User: The target is the CP-type G domain of mitochondrial Genetic interactor of prohibitins 3, from Meyerozyma guilliermondii.

Target sequence: IESLDAIMTSLPPDAKLVYVISAADFPMSLDSRVFSYRSALEILFVITKCDLLFPTLNLANKYGLPFFQDYFYRKHGVSGENVVLTSGKIDWNIPTLLKNGKIRDNSYLIGSVNSGKSTLLKSMLSVSNKLAAKKQHLSSRERVKLEKEQDRLINSGASTPSDIRALRRKNEQEKNRTGPGASYMPGYTRGTIPYDVDGITMHDVPGFGEN

Starting minibinder: MTKEELKKLREEIKYVKEQTKEKLRKEGKAKLVKGVETFHDGMLSYADDLYENGEDSEPSETFLEFLEKRANQ

Computed backbone of the complex, before any changes:
Amino acid sequence: IESLDAIMTSLPPDAKLVYVISAADFPMSLDSRVFSYRSALEILFVITKCDLLFPTLNLANKYGLPFFQDYFYRKHGVSGENVVLTSGKIDWNIPTLLKNGKIRDNSYLIGSVNSGKSTLLKSMLSVSNKLAAKKQHLSSRERVKLEKEQDRLINSGASTPSDIRALRRKNEQEKNRTGPGASYMPGYTRGTIPYDVDGITMHDVPGFGEN
Amino acid sequence: MTKEELKKLREEIKYVKEQTKEKLRKEGKAKLVKGVETFHDGMLSYADDLYENGEDSEPSETFLEFLEKRANQ
Repeated sequence: IESLDAIMTSLPPDAKLVYVISAADFPMSLDSRVFSYRSALEILFVITKCDLLFPTLNLANKYGLPFFQDYFYRKHGVSGENVVLTSGKIDWNIPTLLKNGKIRDNSYLIGSVNSGKSTLLKSMLSVSNKLAAKKQHLSSRERVKLEKEQDRLINSGASTPSDIRALRRKNEQEKNRTGPGASYMPGYTRGTIPYDVDGITMHDVPGFGEN
Repeated sequence: MTKEELKKLREEIKYVKEQTKEKLRKEGKAKLVKGVETFHDGMLSYADDLYENGEDSEPSETFLEFLEKRANQ
């Protein structure tokens, strides 16, 4: 398990971040060292597990969202539009998050090991897969098979054989362009896996430790 | 914010707290009820601080202490 500092130094310097934070452990779930590496304008804060603190989505949006937005603004200068509340377990605000344009293509999903990041990613992929199934006329059986494979990959934190082969091809292409001794793909975090989420690429970064 | 607005906000936060506790008990998650109380009591303290010190003030030390103690359990 890497530190936040190790994770952040391994990312591309212009990487846009989606920082996943558990509402259940807030504010200790926010590691403010992240601001040493990126301005608040480069980070979308996705607060998860909000179903543990609010009885309904309406109440989470009405009372929870203004509280988190105000806290982030007063404490860290974060614009309210860069804070969103979700639950990956019961899909609170997940379809809206995918449609509102706040997640940038080639963004990096970061969070501590207990942030709910894996559950959030599974929910986003599930919603994305349902949309794709409608457009491509995938059977229910095909959709379930895809979701099982994605869940297995997310749960293990390990690449599939095809992902490993793809990573090896990238490394070989880089060597061929620059010759022997060429650097490994700069900024690539070990164990980071790209996913297609509703037409954009999100990079799932390994969870960091709370040190 | 006015004194009347603060009173309404406090009543609404208390309502949300009790509804959340009831939901968790019905779901068999009674172990989380104390944490929910701590979080929402912190929100009440934060609302009081905003009223007393204006919207530009920092969260009160009381609210921050509650959250830090909860997180260090």

Reply: All structures and binding outcomes here are computed rather than measured, so they may be mistaken.

User: What does V16->I/Q19->L/S45->A do to the starting binder?

Reply: This variant is expected to be a stronger binder and becomes the reference, on which further swaps are made. In binder helix 1, I16 keeps valine's contacts with target F54, L59 and Y63, while L19 replaces glutamine against target P55. Position 45, in helix 2, stays off the interface. Extra nonpolar surface probably suits this greasy patch, though no single swap can take the credit.

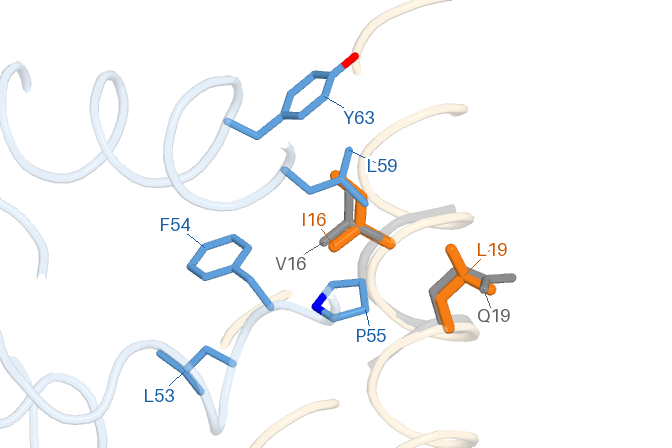
V16->I/Q19->L near target F54, P55, L59 and Y63, with old side chains gray, new ones orange and target residues blue. These views use one predicted model apiece and draw its polar contacts as dashes; some don't hold up in repeat predictions, and the text doesn't count them.

User: What about K23->Q/H40->Y/R70->V?

Reply: It is expected to be a weaker binder, so the reference stays. Binder K23 loses its hydrogen bond to the target backbone at D51, as does R70 at target A24 and F26. Y40 preserves histidine's bond to the backbone of target L53. The lost bonds may explain the decline, but the swaps cannot be separated.

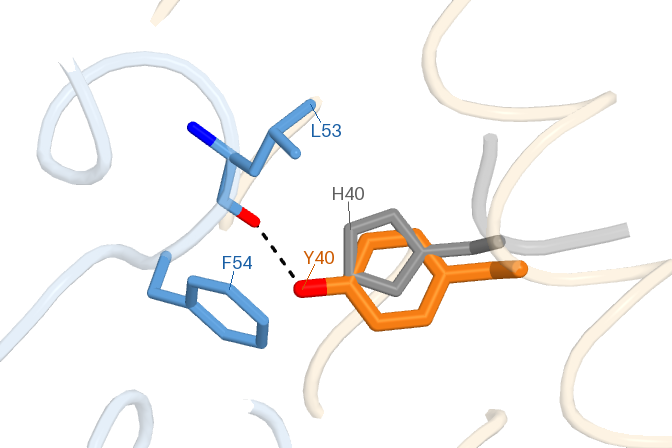
H40->Y beside target L53 and F54.

User: And V36->A?

Reply: A stronger binder is expected, and A36 is carried forward. Both side chains only graze target L52 and L53 from helix 2. Elsewhere, binder K23 gains a hydrogen bond to the backbone of target F54, among other gains and losses. The smaller residue may let the helices settle more comfortably.

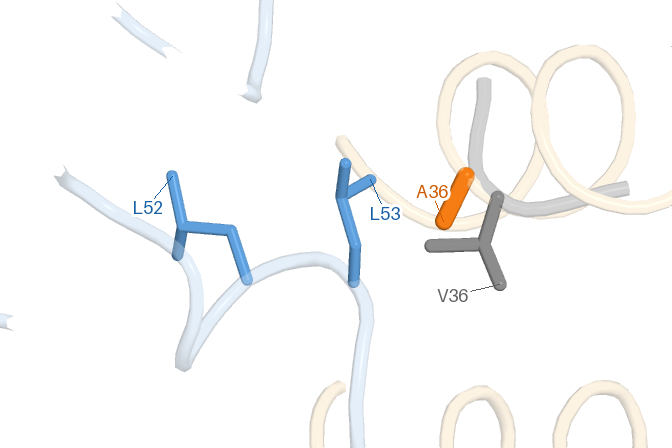
V36->A next to target L52 and L53.

User: How does F39->H/D56->N/A71->Y fare?

Reply: The variant is expected to be a weaker binder and is set aside. F39, in binder helix 2, nestles among target L53, F67 and F68. Histidine bonds to the backbone of target F26 but gives up F67 and F68. Loop residue N56 loses a faint contact with target R74, while Y71 in binder helix 3 gains contacts along target A24 to M28. Lost aromatic packing plausibly outweighs those gains.

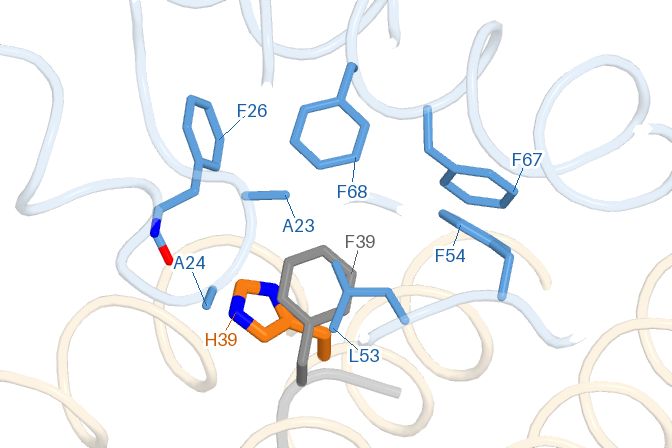
F39->H among target F26, L53, F67 and F68.

User: What happens with E55->V?

Reply: Binding is expected to be about the same, so E55 stays. This binder loop position loses its backbone hydrogen bond to target R74, but binder D49 and E58 take up that arginine, perhaps compensating.

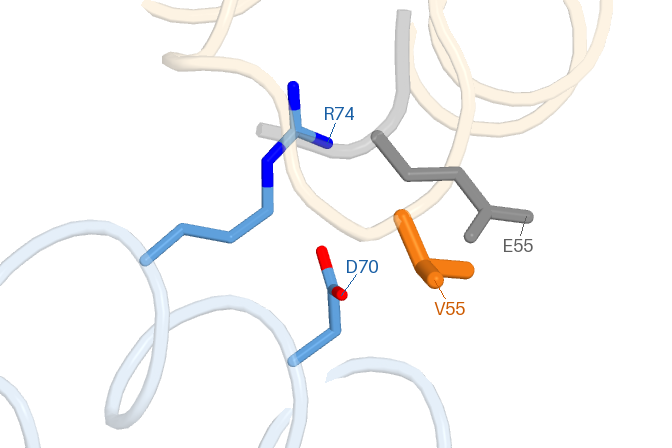
E55->V near target D70 and R74.

User: How about E12->W?

Reply: It is expected to be a comparable binder and is not kept. The glutamate in helix 1 already rests against target Y63. Tryptophan adds a hydrogen bond there and reaches target L59. The contacts do not explain why this brings no gain.

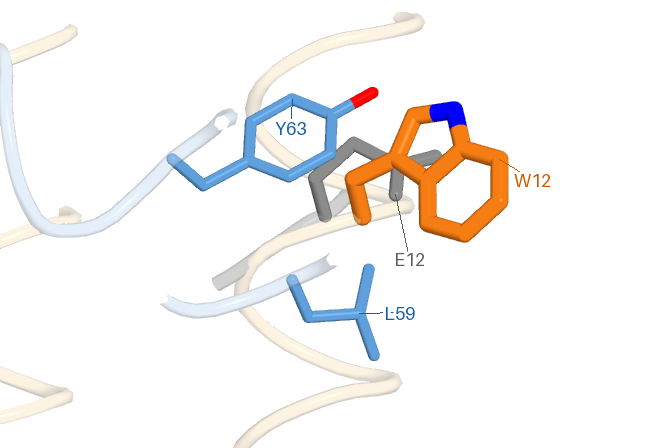
E12->W beside target L59 and Y63.

User: What comes of E12->R/F39->N/L50->I?

Reply: A much weaker binder is expected, leaving the reference unchanged. Binder R12 still meets target Y63, and I50 leans more fully on target R74. N39 bonds to the backbone of target A24 but loses target F67 and F68. As with histidine, a polar residue seems a poor substitute for phenylalanine in this hydrophobic pocket, although neither variant isolates it.

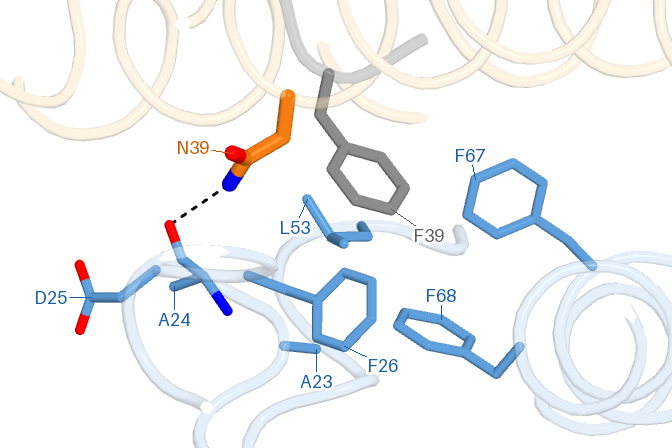
F39->N among target A24, L53, F67 and F68.

User: And I16->P/L50->N/E58->D?

Reply: This is expected to be a far weaker binder and is dropped. In the reference, I16 lies against target F54, L59 and Y63, while L50 and E58 skim target R74. The variant cannot be placed reliably, so its contacts are unknown. Proline lacks the backbone hydrogen that a helix needs, making disruption of helix 1 a reasonable guess.

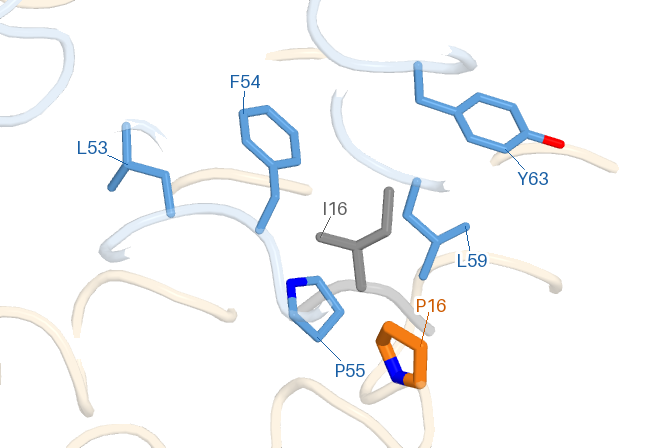
I16->P, overlaid on the reference pose, near target F54, L59 and Y63.

User: What does M43->V do?

Reply: The result is expected to be a weaker binder, so M43 remains. From helix 2, methionine spans target F54 and F67, whereas valine reaches only F67. The short, branched side chain probably leaves this space underfilled.

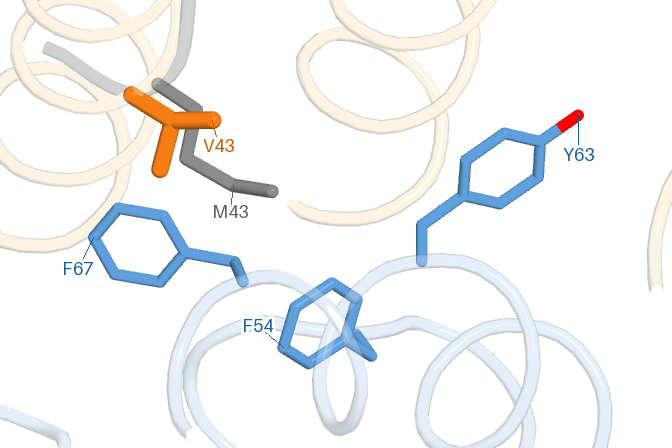
M43->V near target F54, Y63 and F67.

User: What about Y15->M?

Reply: Predicted binding is essentially unchanged, and Y15 stays. Methionine turns a glancing contact between helix 1 and target L59 into a fuller one. As with W12, more contact with that leucine appears to add little.

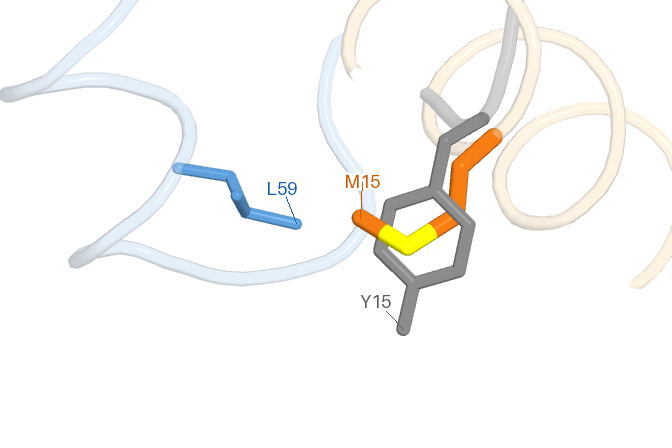
Y15->M beside target L59.

User: How does K29->E/E58->Q/L64->F compare?

Reply: It is expected to be a similar binder and is not adopted. E29 removes a positive charge from a binder loop near target K89, and Q58 brushes target R74 as glutamate does. F64, in helix 3, keeps leucine's contact with target Y71. Relieving the charge repulsion brings no evident benefit in this combination.

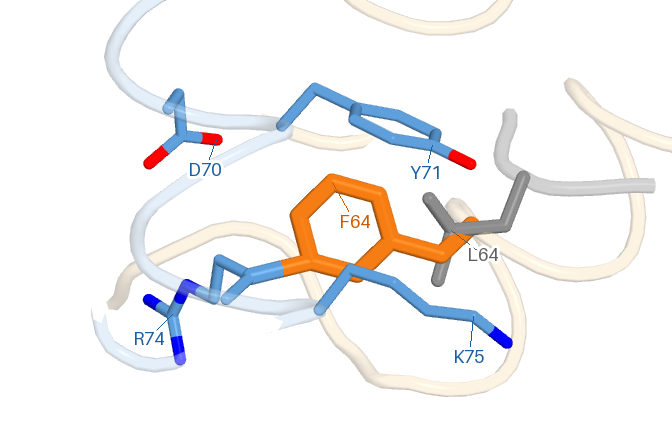
L64->F near target Y71, R74 and K75, with the reference overlaid on the variant's pose.

User: And L24->R?

Reply: This swap is expected to make a much weaker binder, so L24 is retained. The leucine in helix 1 sits against target L52. Arginine instead bonds to the backbone of target D51, while binder K23 trades its bonds to the target backbone at D51 and F54 for P55. Binder M43 also loses target F54. Arginine apparently both sacrifices hydrophobic contact and displaces its neighbor.

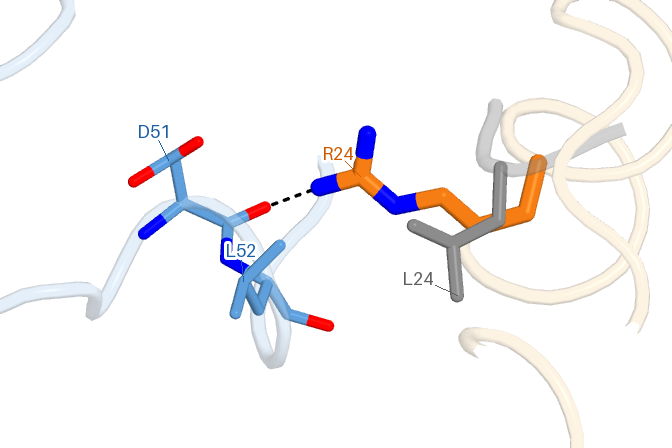
L24->R next to target D51 and L52.

User: What happens with A30->S/S60->A/T62->V?

Reply: The variant is expected to be a much stronger binder and becomes the reference. In helix 3, A60 settles against target Y71 and K75, where serine makes no lasting contact. Binder positions 30 and 62 remain off the interface. Binder F63 gains target F26 and P27, L64 moves from target Y71 to P27, and the loop's backbone bonds to target R74 disappear. Alanine's small, helix-favoring side chain may help reseat helix 3, but the gain belongs to the swaps together.

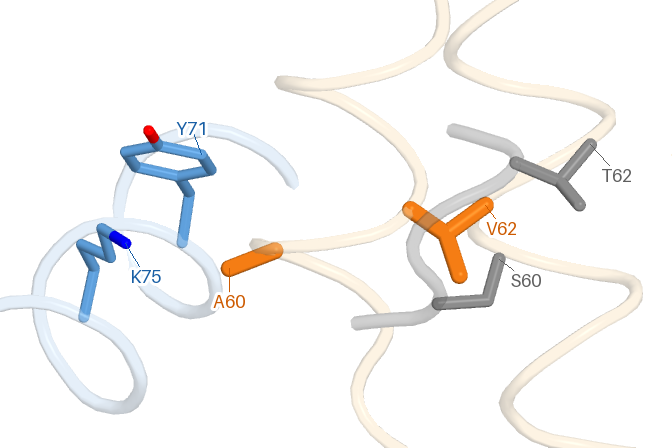
S60->A/T62->V with target Y71 and K75, the previous reference overlaid on the new pose.

User: How about L32->Y?

Reply: A binder of similar strength is expected, so L32 stays. Either side chain covers target L52 from helix 2, suggesting room for a larger residue, although contacts elsewhere slip, including binder M43 with target F54.

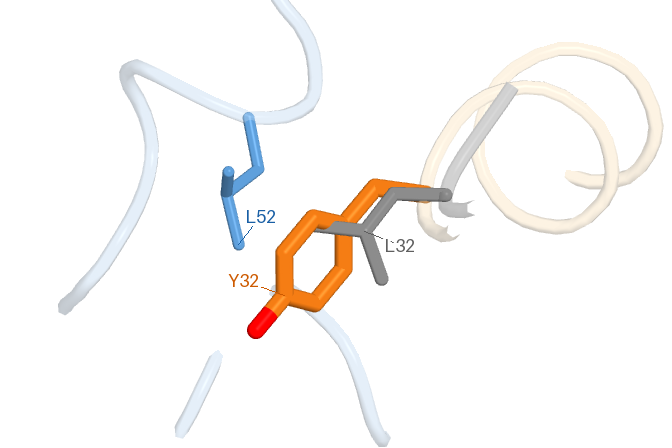
L32->Y beside target L52.

User: What does K29->L do?

Reply: Expected binding stays level, and the swap is not kept. Lysine and leucine alike only skirt target L52 from the binder loop, so this position seems to contribute little.

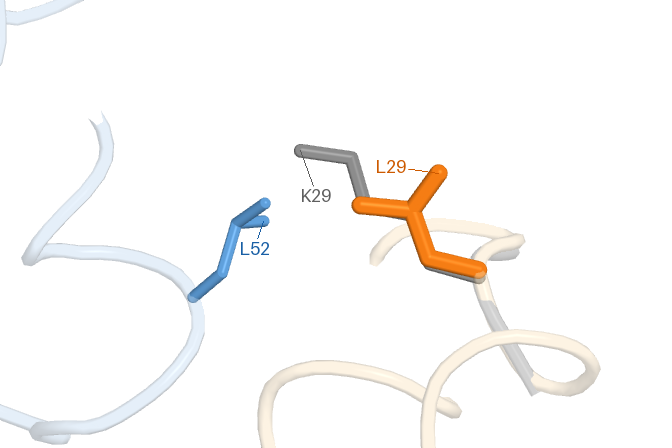
K29->L near target L52.

User: How does A36->L/E61->F/L64->V fare?

Reply: It is expected to be a far weaker binder and is discarded. The binder sits differently, with F61 losing glutamate's salt bridge to target K75 and V64 no longer reaching target P27. L36 makes only slight contact with target A24, L52 and L53. Its bulk may disturb the fit, consistent with alanine's advantage over valine, but the helix 3 losses could matter as much.

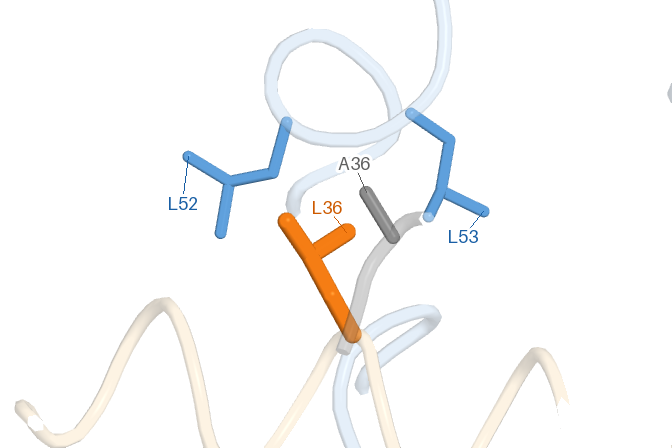
A36->L next to target L52 and L53.

User: And L64->M?

Reply: This is expected to be an equivalent binder, so L64 remains. Methionine touches target P27 just as leucine does, presumably because both are nonpolar and long enough.

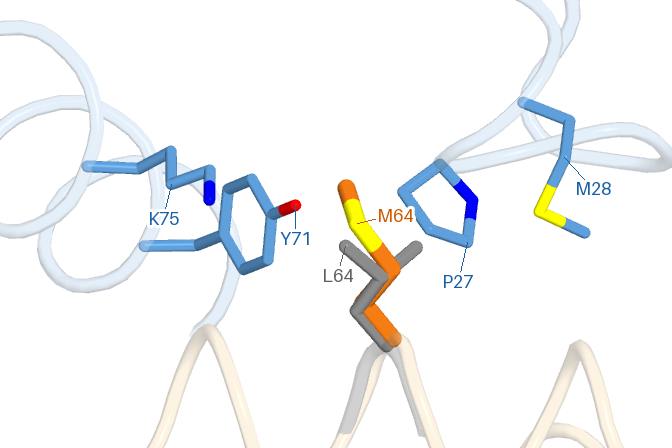
L64->M near target P27, M28, Y71 and K75.

User: Which design comes out best, and what does this target want?

Reply: The best carries V16->I/Q19->L/A30->S/V36->A/S45->A/S60->A/T62->V and is expected to be a much stronger binder than the start, with a confidently modelled interface.

Final sequence: MTKEELKKLREEIKYIKELTKEKLRKEGKSKLVKGAETFHDGMLAYADDLYENGEDSEPAEVFLEFLEKRANQ

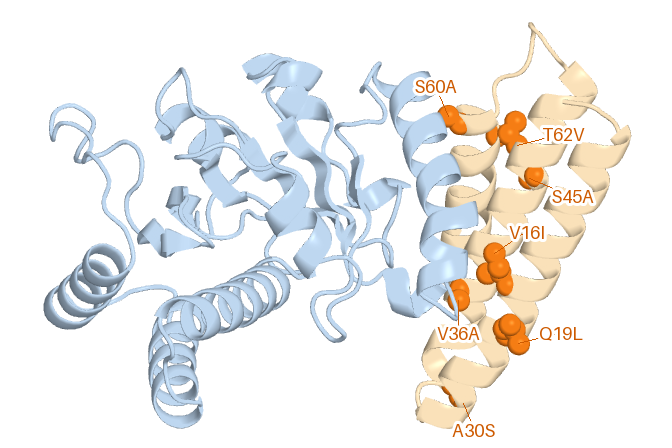
The final complex, with the target pale blue, the binder pale orange and side chains that differ from the start as orange spheres.

The predictions favor a broad hydrophobic face spread across three helices. At its center, they favor binder F39 against target F26, L53, F67 and F68, and a long nonpolar residue at 43 bridging target F54 and F67. In helix 1, aliphatic I16, L19 and L24 cover the target patch formed by L52, F54, P55, L59 and Y63. Binder Y46 and F63 set aromatic rings against target F67 and Y71, while binder L64 and L67 cover target P27.

Small side chains are favored at binder position 36 and, less certainly, 60. Polar contacts complete the face: binder T20 and H40 bond to the backbone of target L53, K23 to that of target D51, and Y46 to target D70, while E61 pairs with target K75.

The predictions argue against arginine at binder position 24 and valine at 43. Combined swaps also caution against polar residues at 39, proline at 16 and bulk at 36. Extra contact at 12 or 15 offers little, and new hydrogen bonds do not appear to repay the loss of hydrophobic packing.